Side-chain requirements for a minibinder against the toxin YafQ

A protein surface that mixes nonpolar and charged side chains poses a double problem for a binder. Covering the nonpolar groups releases ordered water, but covering the charges beside them costs hydration unless they receive new polar partners. The site examined here, on a bacterial YafQ family toxin of a type II toxin-antitoxin system, was of this kind, with aliphatic and aromatic residues lying among lysines and glutamates on helices and an adjoining strand.

The target had this sequence: MLEIFYTNQFKKDFKKAKKQGKNLEKLKEVLVLLQEQQTLPPKYKDHALTGNYIGTRECHIEPDWLLIYKIDGDKLILTLARIGSHSELFR

The starting design was a helical minibinder of 94 residues: HPAFDAVKGNFRGYVKWIKKNLPLVKSKKLRKAWKKSYKRLVKKIKKLIKKTEKVIDAGETEKEIMKAVRKLLRVVEKLMWLGFTILFNIIDNQ

Each variant was made from the best design so far, the incumbent, and compared with it. All structures and outcomes were computed, so they describe the predicted quality of an interface and rest on no experiment.

The first variant, Ile91Ala in the binder's third helix, was predicted to bind worse than the starting design. The isoleucine had rested against Tyr6, Lys11 and Phe14 of the target, and with alanine the binder could not be placed reliably. A methyl group was probably too small to fill the space between the aromatic rings and the hydrocarbon portion of the lysine.

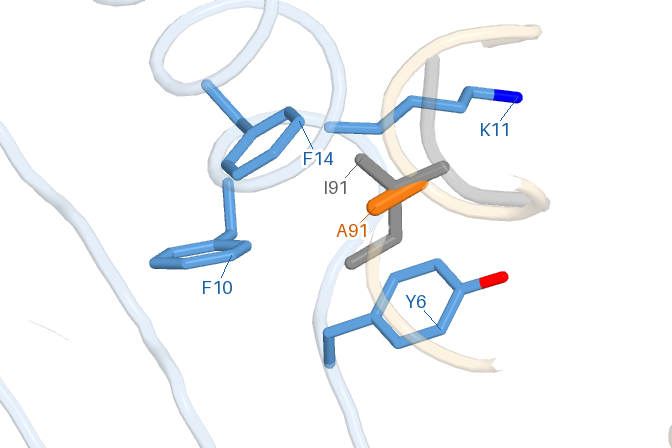
Ile91Ala is laid onto the earlier design's pose beside target Tyr6, Phe10, Lys11 and Phe14, with the old side chain in gray, the new one in orange and target residues in blue. Throughout, dashed lines are the polar contacts of just the one model drawn; the text counts only contacts that most of the models share.

Predicted affinity was lower for Leu87Trp, one turn earlier on the same helix. The leucine had only grazed target Ile4 and Tyr6 on the strand. A larger side chain might in principle have closed that gap, but the variant yielded no dependable model of the complex. The rigid indole may have needed more room than was available.

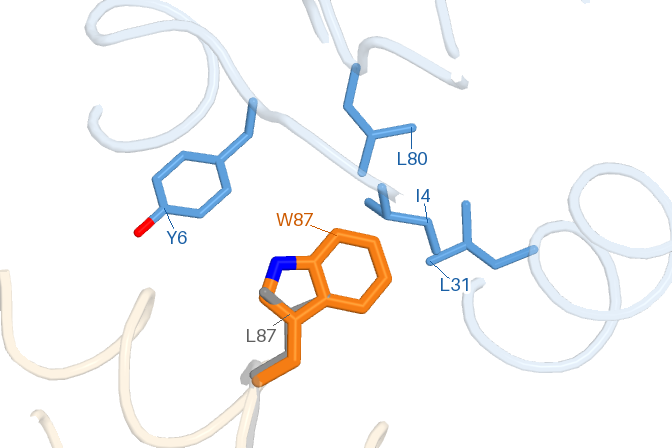
Leu87Trp is superimposed on the earlier design's pose near target Ile4, Tyr6, Leu31 and Leu80.

The replacement Ile90Tyr, also in the third helix, was computed to be unfavorable. Binder Ile90 had made marginal contact with target Tyr6. Although neighboring tyrosines can stack, the variant's position on the target was too uncertain to show such a pairing or to explain the loss. The starting design remained the incumbent.

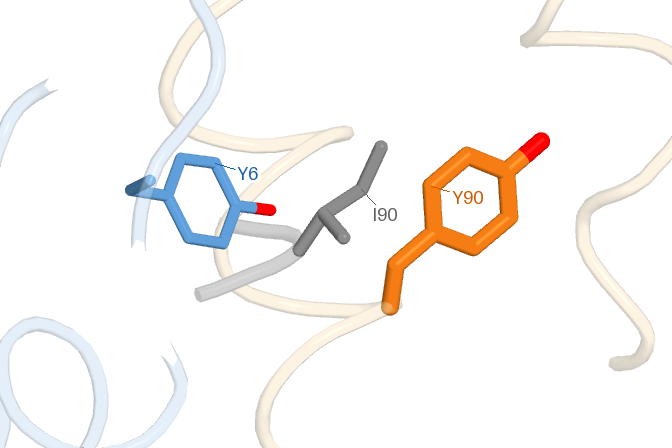
Ile90Tyr is shown with target Tyr6.

With Trp17Ala, in the first helix, computed binding went up sharply, and the variant became the incumbent. Neither tryptophan nor alanine held a persistent contact with the target, but binder Leu87 now settled against target Ile4. The effect therefore appeared to be indirect. Removing a bulky ring may have let the helices seat more closely on the strand, although the contacts alone did not account for so large a gain.

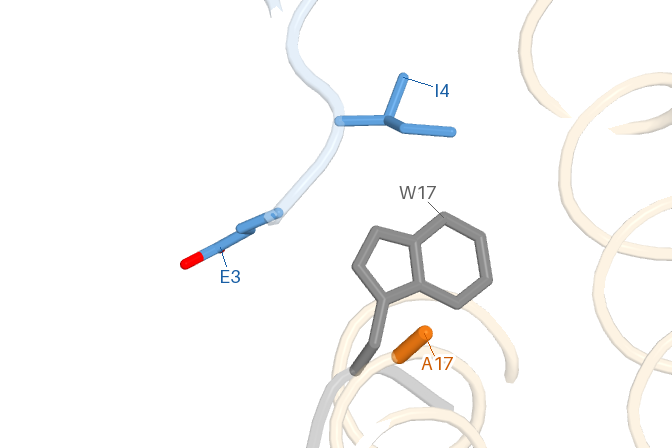
Trp17Ala is shown with target Glu3 and Ile4.

The predicted effect of Asp92Thr, at the end of the third helix, was strongly negative. The aspartate had lain against target Lys18 and formed a salt bridge with it, whereas the threonine variant had no well-defined binding mode. Threonine is neutral and cannot form that ion pair, which plausibly helped to fix this end of the helix in place. Aspartate was retained.

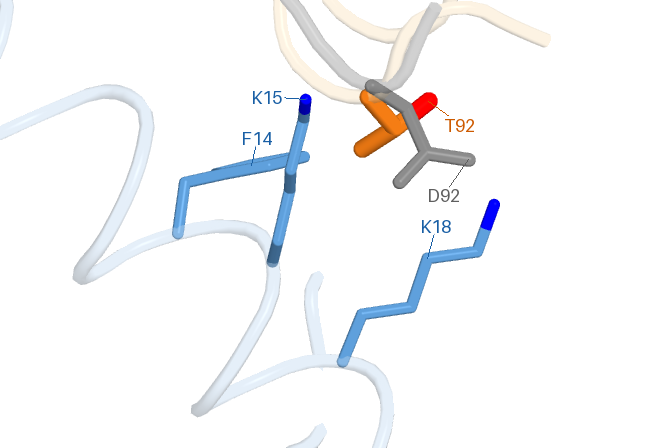
Asp92Thr is laid onto the earlier design's pose beside target Phe14, Lys15 and Lys18.

A variant combining Ala6His in the first helix with Phe84Leu in the third was predicted to bind worse and was set aside. The histidine brushed target Glu36, where alanine had made no lasting contact. Binder Phe84 had covered target Ile4, Lys28, Leu31 and Val32, but the leucine reached only Lys28. Elsewhere, binder Trp81 gained contact with target Glu29 and Val32, and binder Thr85 formed a hydrogen bond to target Lys28. The lost nonpolar packing may have outweighed these additions, but neither replacement was tested alone.

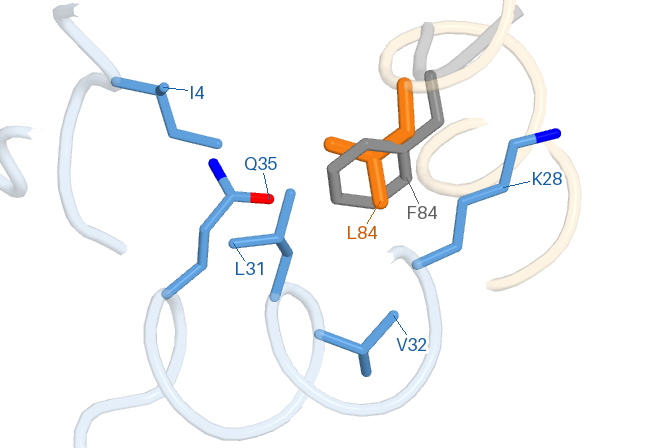
Phe84Leu, from the variant that also carried Ala6His, is shown with target Ile4, Lys28, Leu31, Val32 and Gln35.

When Tyr14Ala in the first helix was combined with Phe84Leu, predicted affinity was much higher, and both replacements passed into the incumbent. Binder Ala14 kept the contact with target Met1 that the tyrosine had made, and Leu84 this time reached target Leu31 as well as Lys28. Binder Met80 shifted from target Val32 to Met1, while binder Glu77 came against target Glu36 despite their like charges. The contrast with the preceding variant showed that the same leucine could belong to either outcome, depending on its companion. One interpretation was that less bulk on the first helix allowed a better fit along the third.

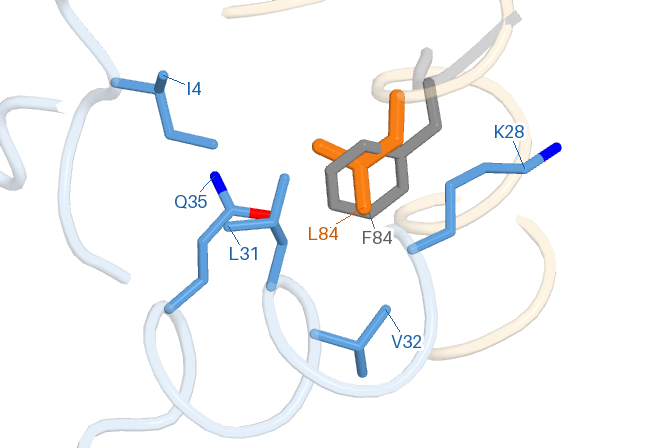
Phe84Leu, from the variant that also carried Tyr14Ala, is shown with target Ile4, Lys28, Leu31, Val32 and Gln35.

Computed binding went down steeply with Leu84Ala. The alanine still touched target Lys28 but no longer reached Leu31. Renewed contact between binder Met80 and target Val32, and a hydrogen bond from binder Trp81 to target Glu25, did not compensate. Because this replacement was made alone, it suggested that position 84 needed enough nonpolar length to reach past the lysine to the leucine of the target helix.

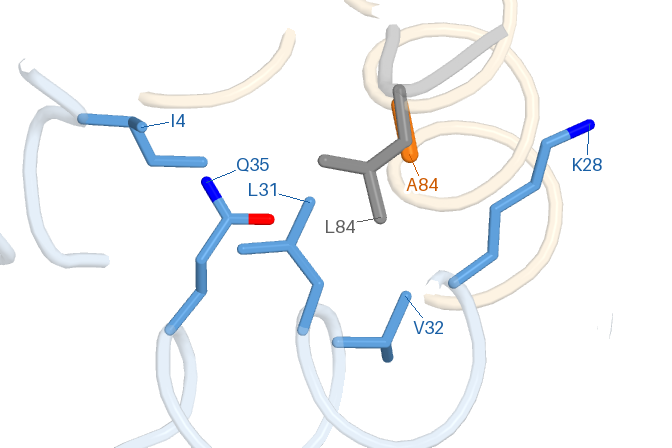
Leu84Ala is shown with target Ile4, Lys28, Leu31, Val32 and Gln35.

Glu77Tyr, in the third helix, left predicted affinity essentially unchanged, and the incumbent stood. The glutamate had touched target Val32 and Glu36, placing negative charges close together, whereas the tyrosine kept only Val32. Binder Asn10 gained a hydrogen bond to target Glu36, and binder Ala14 lost target Met1. Either these changes offset one another, or the repulsion had cost little, as is common where water screens the charges.

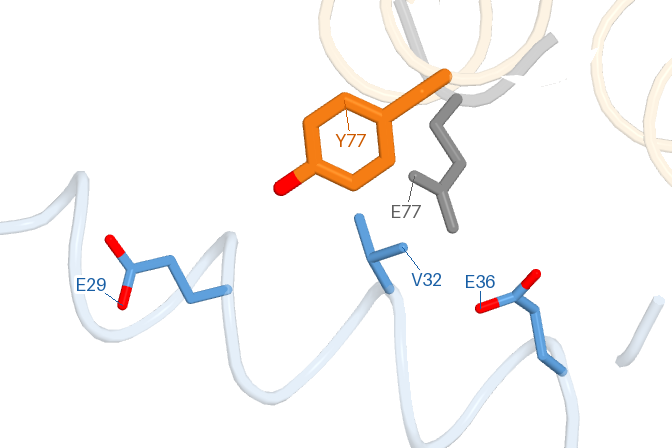
Glu77Tyr is shown with target Glu29, Val32 and Glu36.

One turn further along, Trp81Lys was computed to be favorable and was carried forward. In the incumbent, the tryptophan had lain across target Glu25, Lys28 and Glu29. The lysine instead rested on target Val32, which binder Met80 also regained. A flexible, positively charged side chain probably suited this glutamate-bearing surface better than a large ring, while its methylene groups could still cover the valine. No salt bridge from the lysine appeared in this model, so any electrostatic benefit remained an inference.

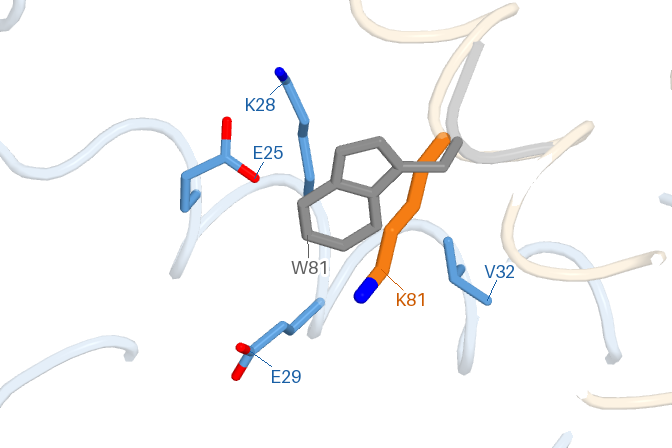
Trp81Lys is shown with target Glu25, Lys28, Glu29 and Val32.

Together, Ala14Arg and Leu84Ala had a large negative predicted effect. The arginine preserved the contact with target Met1 and added a hydrogen bond to target Gln35. Binder Ala84 again fell short of target Leu31, keeping only Lys28, and binder Lys81 left target Val32. Since Leu84Ala alone had been similarly damaging, it was the likelier cause, and the arginine's own contribution could not be determined.

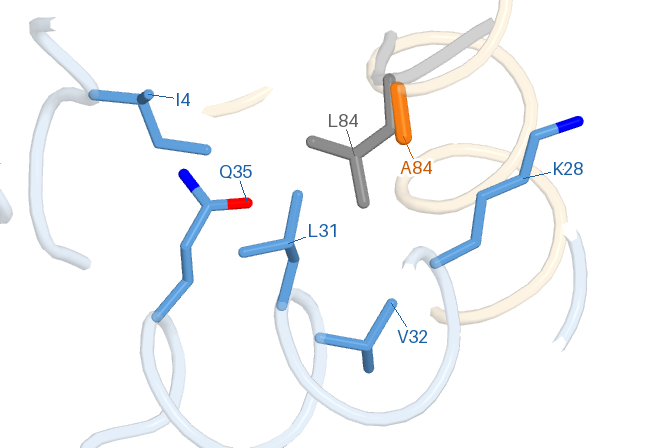
Leu84Ala, from the variant that also carried Ala14Arg, is shown with target Ile4, Lys28, Leu31, Val32 and Gln35.

The variant carrying Glu77Leu and Phe88Val was predicted to bind far worse. Binder Phe88, in the third helix, had been lodged among target Phe14, Leu24, Leu27, Lys28 and Leu31, of which valine retained only Phe14. Leucine at position 77 removed the like-charge pairing but only skimmed target Val32 and Glu36. Binder Leu84 took over target Val32 from Met80, and binder Asp92 gained contact with target Phe14. Given that position 77 had tolerated tyrosine, the loss most likely came from vacating the hydrophobic hollow that the phenyl ring had filled, although the pair did not isolate this.

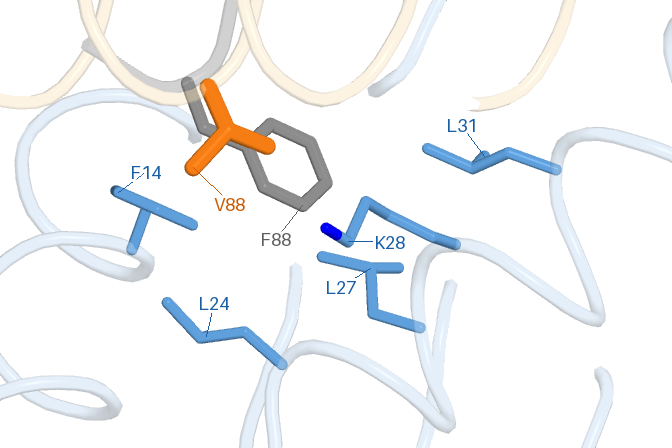
Phe88Val is shown with target Phe14, Leu24, Leu27, Lys28 and Leu31.

For Ala14Tyr with Leu87Phe, predicted affinity was much lower. Each larger residue extended its own reach: the tyrosine touched target Gln35 in addition to Met1, and the phenylalanine touched target Tyr6 in addition to Ile4. However, binder Glu77 lost its packing against target Val32 and Glu36, and binder Met80 lost target Met1. One or both rings may have propped the binder away from that end of the site, so that local gains came at the expense of the overall fit.

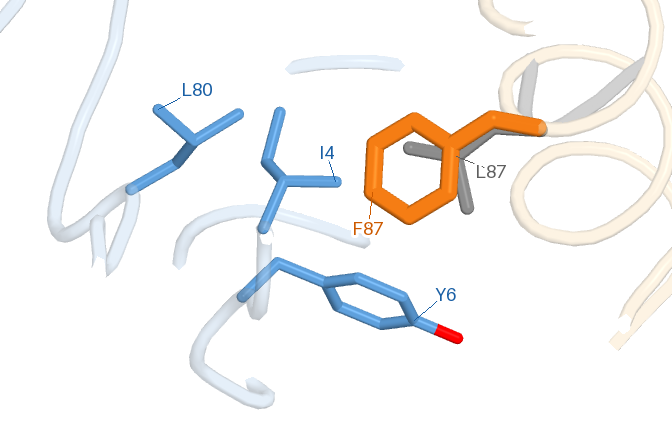
Leu87Phe is shown with target Ile4, Tyr6 and Leu80.

Ile91Tyr was computed to be highly unfavorable. The tyrosine kept target Tyr6 and Phe14 but gave up Lys11, and the disturbance spread to its neighbors. Binder Phe88 lost target Leu24, and the binder's terminal Gln94 lost both its hydrogen bond to target Tyr6 and its contact with Lys11. Taken with the earlier alanine variant, this implied a space of limited size, which alanine underfilled and tyrosine crowded.

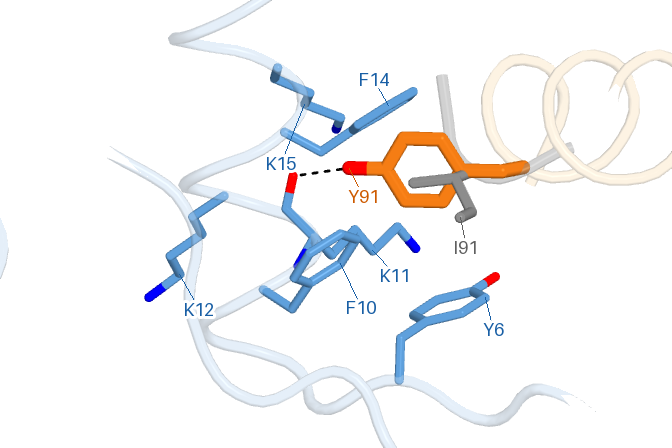
Ile91Tyr is shown with target Tyr6, Phe10, Lys11, Lys12, Phe14 and Lys15.

Computed binding held about steady with Ala14Ile, so alanine was kept. Isoleucine touched target Met1 just as alanine had, while binder Lys81 lost contact with target Val32. Position 14 thus appeared to accept a medium-sized aliphatic side chain without profiting from it, and any penalty for tyrosine there would have reflected more than simply being larger than alanine.

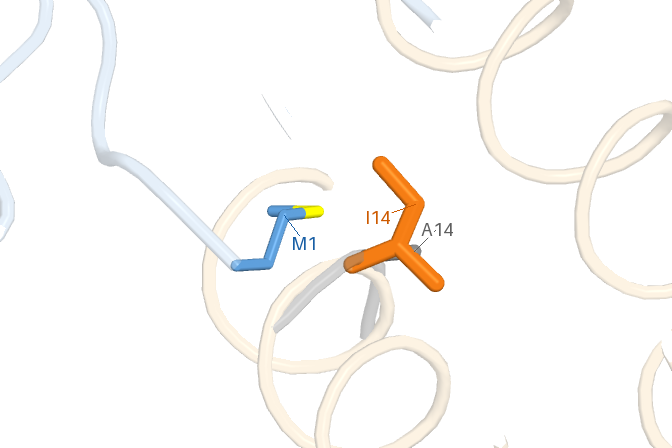
Ala14Ile is shown with target Met1.

The predicted effect of Asn10Leu, in the first helix, was neutral, and the replacement was not adopted. The asparagine had lain at the fringe of target Met1, Gln35 and Glu36. Leucine made firmer contact with Met1 and Glu36, and binder Lys81 formed a salt bridge with target Glu29. The contacts did not explain why these additions brought no benefit, though covering a carboxylate with a nonpolar group may have carried an offsetting cost.

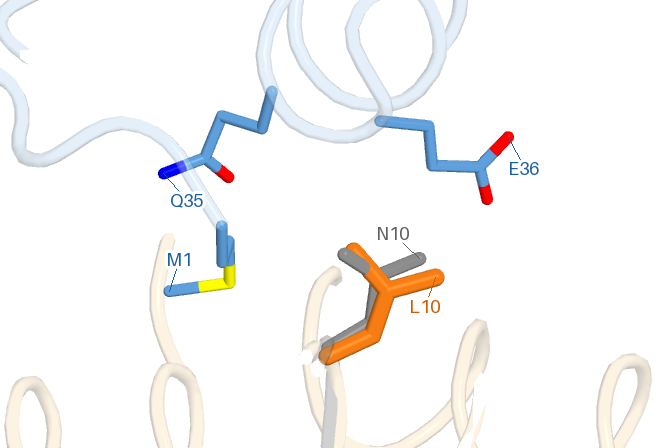
Asn10Leu is shown with target Met1, Gln35 and Glu36.

The best design overall carried Tyr14Ala, Trp17Ala, Trp81Lys and Phe84Leu. Its interface was modelled with confidence, and it was predicted to bind far better than the starting design.

Its sequence was: HPAFDAVKGNFRGAVKAIKKNLPLVKSKKLRKAWKKSYKRLVKKIKKLIKKTEKVIDAGETEKEIMKAVRKLLRVVEKLMKLGLTILFNIIDNQ

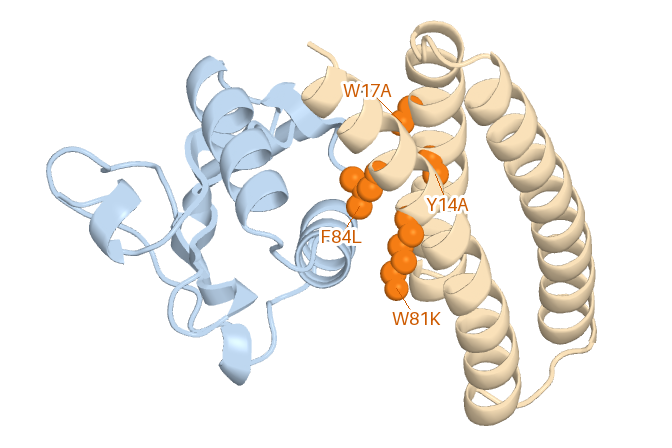
The whole final complex is shown with the target in pale blue, the binder in pale orange and the side chains that differ from the start as orange spheres.

Taken together, the predictions favored a binder whose third helix presented a closely fitted nonpolar ridge. This consisted of leucine at position 84 reaching target Leu31, leucine at 87 against target Ile4, phenylalanine at 88 among target Phe14, Leu24, Leu27, Lys28 and Leu31, and isoleucine at 91 between target Tyr6, Lys11 and Phe14. Beside the ridge, they favored aspartate at 92, paired with target Lys18. The final model also placed hydrogen bonds from binder Thr85 to target Lys28 and from binder Gln94 to target Tyr6 and Lys15, and a salt bridge from binder Lys20 to target Glu3, although these binder positions were never varied.

At the margins, the predictions preferred alanine to tryptophan at binder position 17 and lysine to tryptophan at 81. They accepted alanine or isoleucine at 14 and were indifferent to the single replacements tried at 10 and 77. The variants they disfavored were chiefly those that shortened the ridge to alanine at 84 or 91 or to valine at 88, removed the charge at 92, or introduced aromatic rings at 87, 90 or 91. Higher predicted affinity went with side chains matched to the space available, and added contact did not by itself make a better design.